Biochemist: The target is a sigma-70 family RNA polymerase sigma factor, or possibly one domain of it. What is its binding site like?

Structural biologist: It is mostly helical, with a strip of nonpolar side chains among many arginines and lysines. Every structure and change in binding we discuss is computed, not measured.

Biochemist: Here is the target: MFEINMTINERLRDIRDLKDAISSLENDKLELEKTYPVQSRRIRKKKARLLVAIRGIKVKRQRMIDLINQLSDENQRKILTLQYIEGVKDKHLVEVSGLKDYREVSSIRQKAIKNLERLQKQLEQPQA

And here is the starting minibinder: MTEEDREDLAEELAILLGEIRDIIEDFLALGGPSDNEHAIKQIRMLLETIEDVIEDFMQPDDD

Modelled complex:
């Protein structure tokens, strides 16, 4: 094991947990603008830092969406997108996915994660 | 602009530039020209964010 890298499971949970962080950070930015309608340099720097944080989360999410979309299996893409990108709760996942039961959902999810691990290893290979 | 402000700006720009590099490396490793649209959109958004950050750090108080 070379470096401390996040596993696909860790990345997926992180992205799901960060779904609400964008809204929270965007609200913080709006509240700052509302509280200080005349904006000093210090307030503008705070806003810039919030914008950088928001952008970082959006990039992290989009990189995972792009990785998920590389999966050839439609159900694998669907399950990961519903659960981790859209945040559909476990108790609703069977109904929303149209799959037979949670055992099938769990099996598809595990296969999807293994495939993403393979893709992530491709990304980590030296380019030159 | 103070030295502290310049250092803070450099830190934020390094983050955004690192994200652009990561997107380019993903594009090269996973997709060819057929996936350009997503990468281009992400890079455009990061460049716009860089412009906004620079403006916010360097614009004088006019209020």
């Amino acid at each position: 094991m070379f470096e401390i890298n996040m596993t696909i499971n860790e990345r997926l949970r992180d992205i799901r947990d960060l779904k609400d962080a964008i809204s929270s950070l965007e609200n913080d930015k709006l509240e700052l603008e509302k509280t200080y309608p005349v904006q000093s340099r210090r307030i503008r720097k705070k806003k810039a830092r919030l914008l950088v944080a928001i952008r970082g989360i959006k990039v992290k999410r989009q990189r995972m969406i792009d990785l998920i979309n590389q999966l050839s299996d439609e159900n694998q893409r669907k399950i990961l997108t519903l659960q981790y990108i859209e945040g559909v709760k476990d108790k609703h996942l069977v109904e929303v996915s149209g799959l037979k039961d949670y055992r099938e959902v769990s099996s598809i999810r595990q296969k999807a994660i293994k495939n993403l691990e393979r893709l992530q290893k491709q990304l980590e290979q030296p380019q030159a | 602009m103070t030295e502290e402000d310049r250092e803070d700006l450099a830190e934020e720009l390094a983050i955004l530039l690192g994200e652009i590099r990561d997107i380019i490396e993903d594009f090269l490793a996973l997709g060819g020209p057929s996936d350009n649209e997503h990468a281009i959109k992400q890079i455009r958004m990061l460049l716009e964010t860089i412009e906004d950050v620079i403006e916010d750090f360097m614009q004088p108080d006019d209020d």

How do they fit together?

Structural biologist: The binder lays two helices along the strip, covering it with nonpolar residues, while acidic residues pair with the target's positive charges. Each step mutates the best design so far, which we call the template.

Biochemist: What happens with L46E and P60E together?

Structural biologist: The pair is predicted to weaken binding greatly. In the binder's second helix, Leu46 rests against target Arg55 and Val59, while loop residue Pro60 only grazes target Arg41 and Arg44. The variant cannot be placed reliably. Burying a charge at position 46 is the likelier problem, but the mutations are not separated.

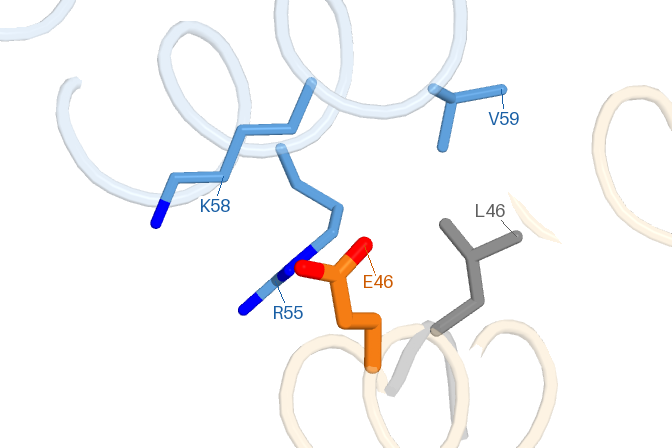
L46E overlaid on the template's pose near target Arg55, Lys58 and Val59, with the old side chain gray, the new one orange and target residues blue. These views use one predicted model apiece and draw its polar contacts as dashes; some don't hold up in repeat predictions, and the text doesn't count them.

Biochemist: And D56N with F57D?

Structural biologist: That is computed to be highly unfavorable. At the end of the second helix, Asp56 contacts target Arg44, and Phe57 covers target Lys45 and Ala48 while its backbone hydrogen-bonds to Arg41. No dependable pose emerges. Losing the aromatic ring could explain it, although Asn56 may contribute.

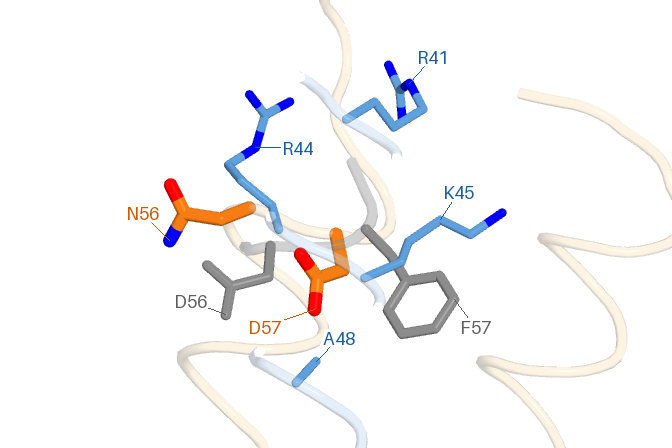
F57D and D56N overlaid on the template's pose, with target Arg41, Arg44, Lys45 and Ala48.

Biochemist: What about L16E, in the first helix?

Structural biologist: It is predicted to weaken binding sharply. Leu16 lies against target Val52 and Arg55, and with glutamate the binder's placement becomes uncertain. A nearby arginine apparently does not make up for putting a charge against valine.

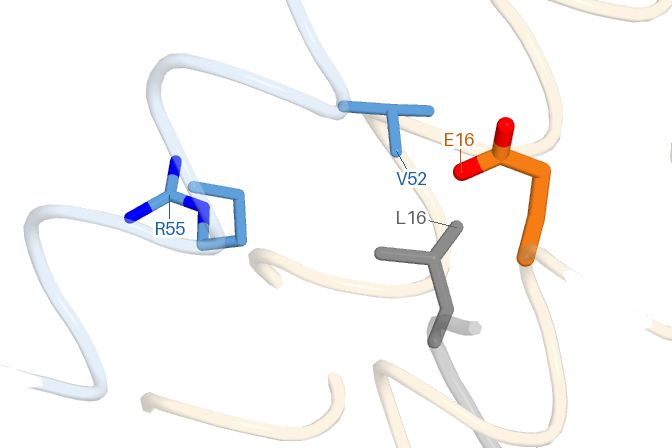
L16E on the template's pose, beside target Val52 and Arg55.

Biochemist: How does D61S fare?

Structural biologist: This mutation is computed to be very unfavorable. Asp61, in the binder's tail, forms a salt bridge with target Arg44. Serine has no charge to offer, and the variant lacks a trustworthy pose, suggesting that the pairing helps anchor this end.

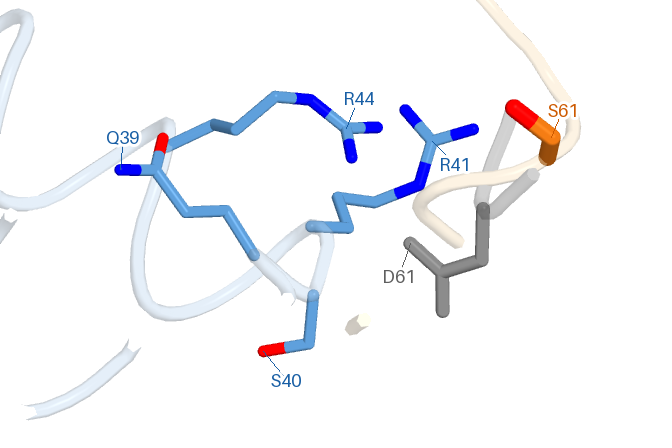
D61S on the template's pose, with target Gln39, Ser40, Arg41 and Arg44.

Biochemist: And D5H, near the other end of the chain?

Structural biologist: It is predicted to weaken binding severely. Asp5 leans on target Lys45 and forms a salt bridge with it. Histidine is bulkier and mostly neutral, so it probably forfeits that attraction, though the model is too uncertain to show its contacts.

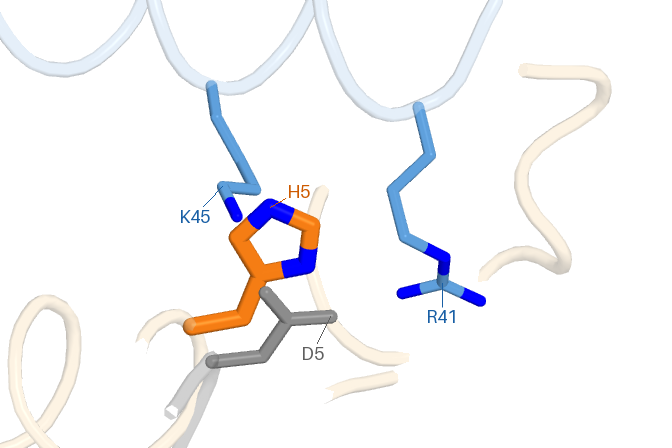
D5H on the template's pose, near target Arg41 and Lys45.

Biochemist: What does D56Q do?

Structural biologist: It is predicted to strengthen binding greatly, and this variant becomes the template. Gln56 keeps the backbone hydrogen bond and packing with target Arg44, and also reaches Ala48. I infer that reach matters more here than negative charge, since a backbone bond needs no acidic side chain.

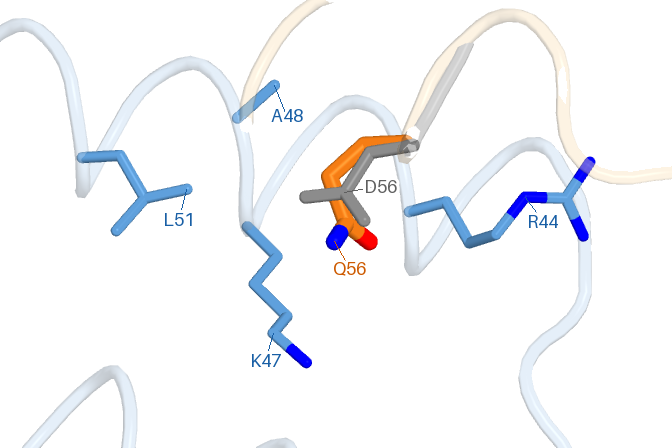
D56Q among target Arg44, Lys47, Ala48 and Leu51.

Biochemist: With Gln56 in place, what comes of H38S?

Structural biologist: The step is computed to be strongly unfavorable. His38, early in the second helix, only brushes target Asp66, yet the serine variant has no reliable pose. The contacts don't explain so large an effect.

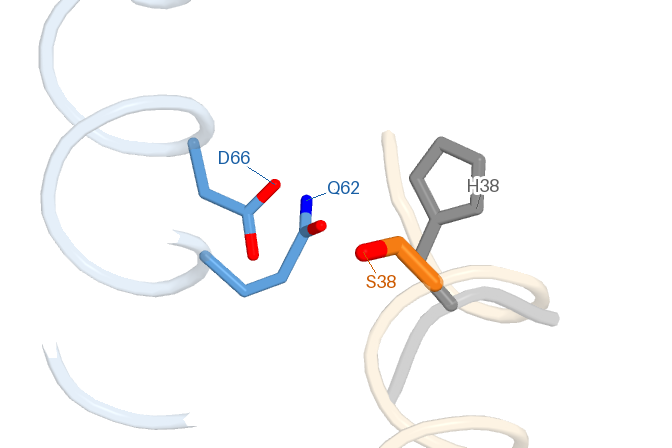
H38S on the template's pose, near target Gln62 and Asp66.

Biochemist: How about Q59E?

Structural biologist: It is predicted to weaken binding. Gln59, in the loop after the second helix, lies against target Arg44 and makes a backbone hydrogen bond to it. Glutamate keeps the bond but loses the packing, and forms no salt bridge. Binder Phe57 gains a backbone bond to target Arg41, apparently too little to compensate.

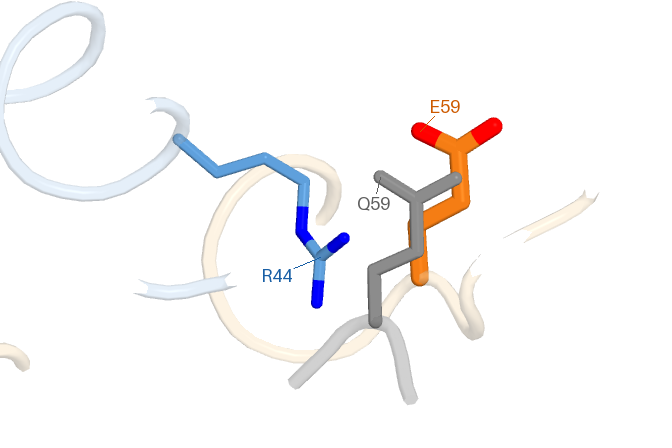
Q59E beside target Arg44.

Biochemist: And Q59Y, at the same position?

Structural biologist: Tyrosine is computed to be very unfavorable. Where glutamine fits against target Arg44, the ring may be awkward to accommodate, but without a credible pose that remains a guess.

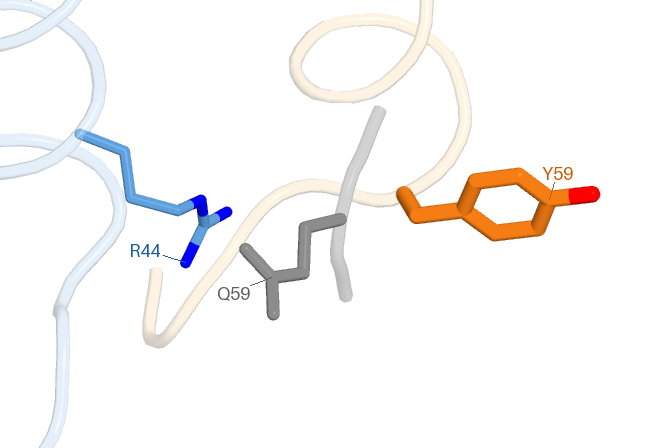
Q59Y on the template's pose, beside target Arg44.

Biochemist: What does Q56F give?

Structural biologist: It is predicted to strengthen binding, so Phe56 enters the template. It retains glutamine's contacts with target Arg44 and Ala48 and adds Lys47 and Leu51, while binder Phe57 gains a backbone bond to target Arg41. Arginine and lysine have hydrocarbon stems beneath their charged tips, which may be why this basic patch accepts a nonpolar ring.

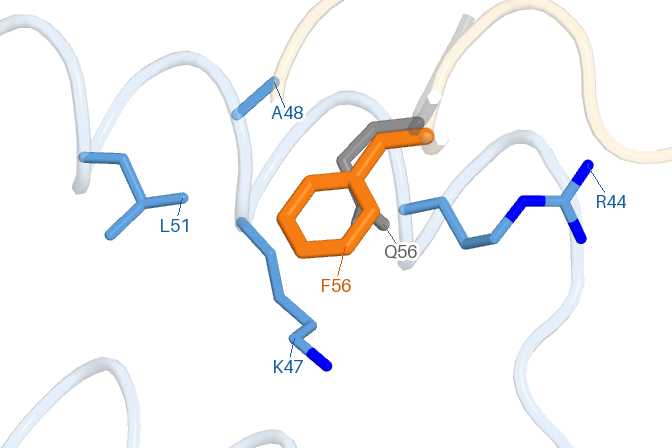
Q56F with target Arg44, Lys47, Ala48 and Leu51.

Biochemist: What is the effect of L46I?

Structural biologist: It is computed to be about neutral, and the template keeps leucine. Isoleucine touches the same target residues, Arg55 and Val59, although binder Met45 loses its contact with Arg55. The position seems to tolerate either nonpolar shape.

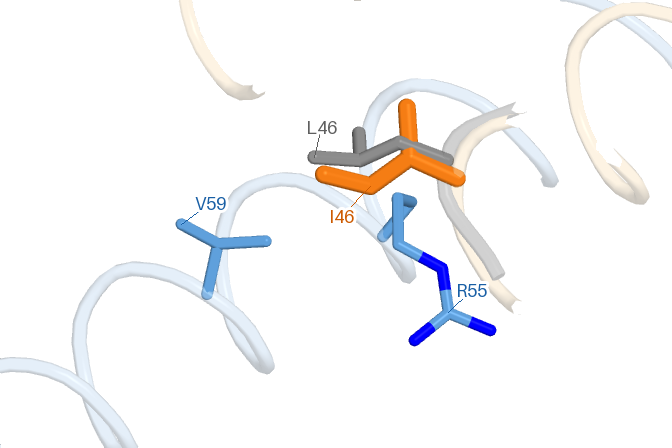
L46I against target Arg55 and Val59.

Biochemist: And T49I, a turn farther along?

Structural biologist: That is predicted to weaken binding greatly. Thr49 touches target Leu51 and hydrogen-bonds to Arg55, whereas the isoleucine variant cannot be positioned with confidence. Isoleucine is larger and lacks a hydroxyl, so a lost bond, crowding or both could be responsible.

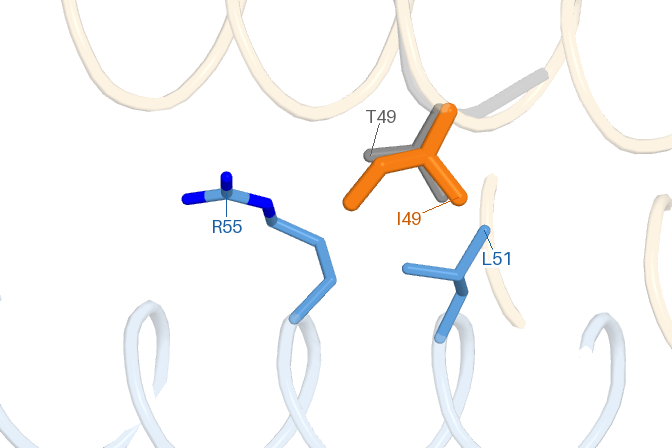
T49I on the template's pose, with target Leu51 and Arg55.

Biochemist: What happens when Q42D accompanies F56L?

Structural biologist: Together they are computed to be highly unfavorable. In the second helix, Asp42 keeps glutamine's contact with target Gln62 and adds Val59. Leu56 holds target Arg44, Lys47 and Ala48 but gives up Leu51. Elsewhere, binder Leu16 and Leu46 lose target Arg55, and binder Leu30 loses target Gln70. The interface seems to loosen broadly, and neither mutation can be blamed alone.

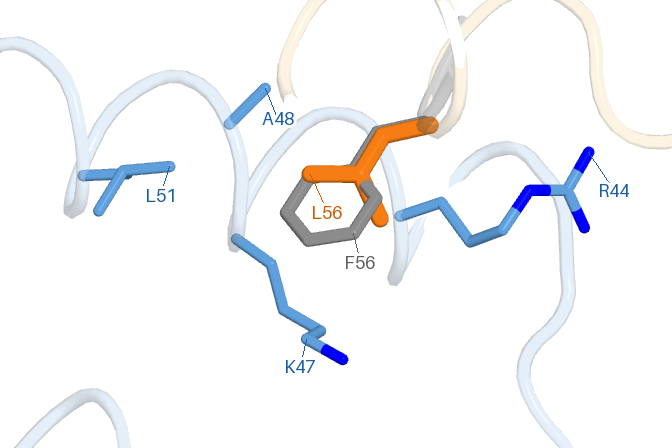
F56L near target Arg44, Lys47, Ala48 and Leu51.

Biochemist: How does Q59Y behave on the Phe56 template?

Structural biologist: Here it is predicted to weaken binding. Gln59 makes backbone bonds to target Arg41 and Arg44 and nestles against Arg44, while tyrosine retains only the bond to Arg44. As with glutamate, lost packing is a plausible cause.

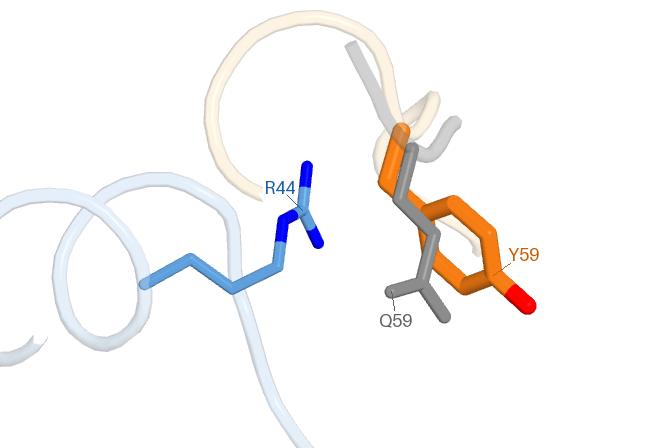
Q59Y next to target Arg44.

Biochemist: And D52Q combined with F56L?

Structural biologist: This pair is computed to be favorable, and both mutations join the template. Position 52, in the second helix, only skims target Leu51 before and after. Leu56 keeps target Arg44, Lys47 and Ala48 but loses Leu51, and binder Phe57 loses its backbone bond to target Arg41. These contacts don't account for the gain. The contrast with the Q42D pair suggests that the accompanying mutation matters, but F56L is never seen alone.

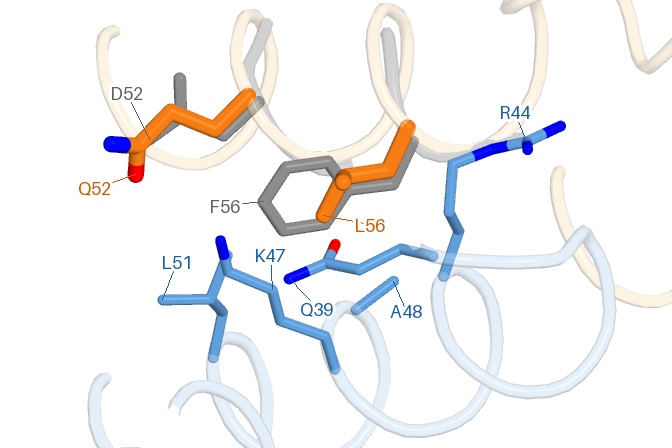
F56L and D52Q with target Gln39, Arg44, Lys47, Ala48 and Leu51.

Biochemist: What about I15T and D26L, both in the first helix?

Structural biologist: They are predicted to weaken binding. Thr15 still touches target Val52, though it offers less nonpolar surface than isoleucine. Leu26 trades aspartate's salt bridge with target Arg63 for contact with Leu123, and binder Asp22 stops packing against Arg63. Either mutation could carry the cost.

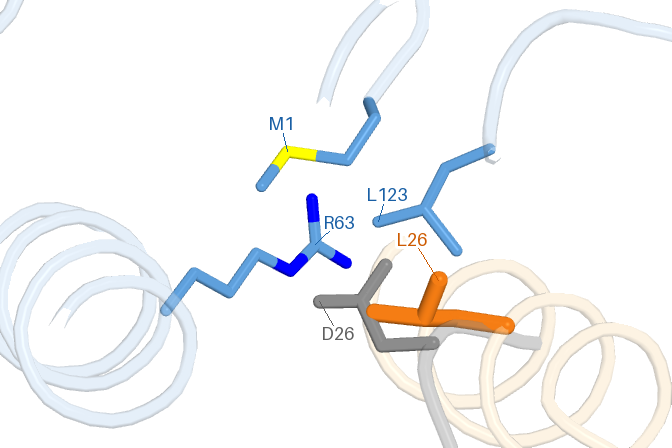
D26L with target Met1, Arg63 and Leu123.

Biochemist: How do V53Y and Q59W turn out?

Structural biologist: The combination is computed to be strongly unfavorable. Val53, in the second helix, sits against target Ala48, and Gln59 against target Arg44. With the large rings, no convincing complex is obtained. Tyrosine may crowd a tight spot, but other replacements of Gln59 also fare poorly, so the cause is unresolved.

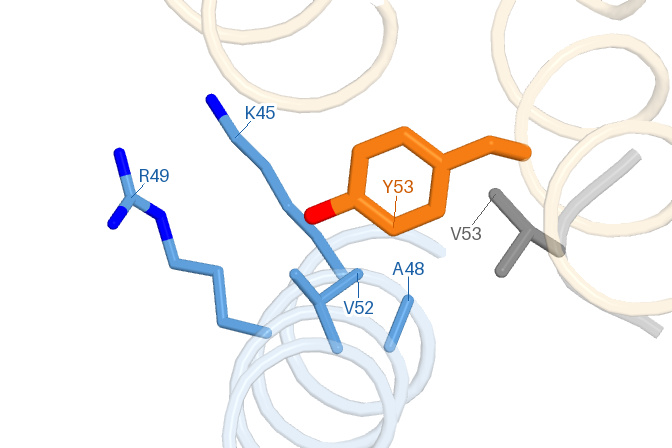
V53Y on the template's pose, among target Lys45, Ala48, Arg49 and Val52.

Biochemist: And E25D?

Structural biologist: It is predicted to leave binding essentially unchanged, so Glu25 stays. This first-helix residue has only a glancing contact with target Gln127, and the shorter aspartate has no consistent partner. There seems little to lose here.

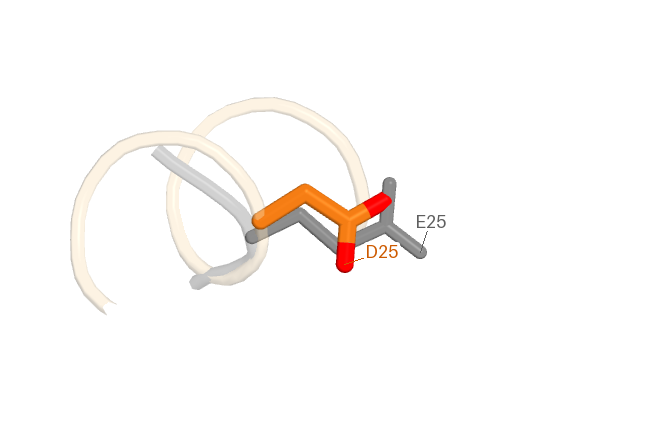
E25D, with no target residue close enough to be drawn.

Biochemist: Which design ranks highest overall?

Structural biologist: The one carrying D52Q and D56L relative to the start, a combination predicted to strengthen binding greatly. Its interface is modelled with confidence, and its sequence is: MTEEDREDLAEELAILLGEIRDIIEDFLALGGPSDNEHAIKQIRMLLETIEQVIELFMQPDDD

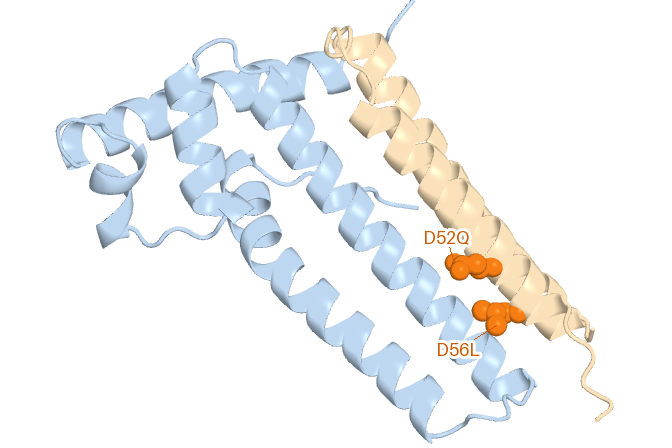
The whole final complex, with the target pale blue, the binder pale orange and the side chains that differ from the start as orange spheres.

Biochemist: So what does this target want from a binder?

Structural biologist: The predictions favor a nonpolar core, with binder Leu16 against target Val52 and Arg55, and leucine or isoleucine at position 46 against target Arg55 and Val59. Binder Ile15, Val53 and Phe57 extend that surface, though their evidence comes only from paired mutations. Within the core, Thr49 is preferred to isoleucine, plausibly for its hydrogen bond to target Arg55.

Around it, they favor acids that form salt bridges: binder Asp5 with target Lys45, binder Asp61 with target Arg44 and, less certainly, binder Asp26 with target Arg63. Position 56 does better with an uncharged side chain that reaches target Ala48, such as phenylalanine, or leucine alongside Gln52. Binder Gln59 is worth keeping, as is His38, although its role is unexplained.

They argue against putting charge in the core, removing those salt bridges or placing rings at position 59. Even on so positive a surface, an added acid is not automatically expected to help.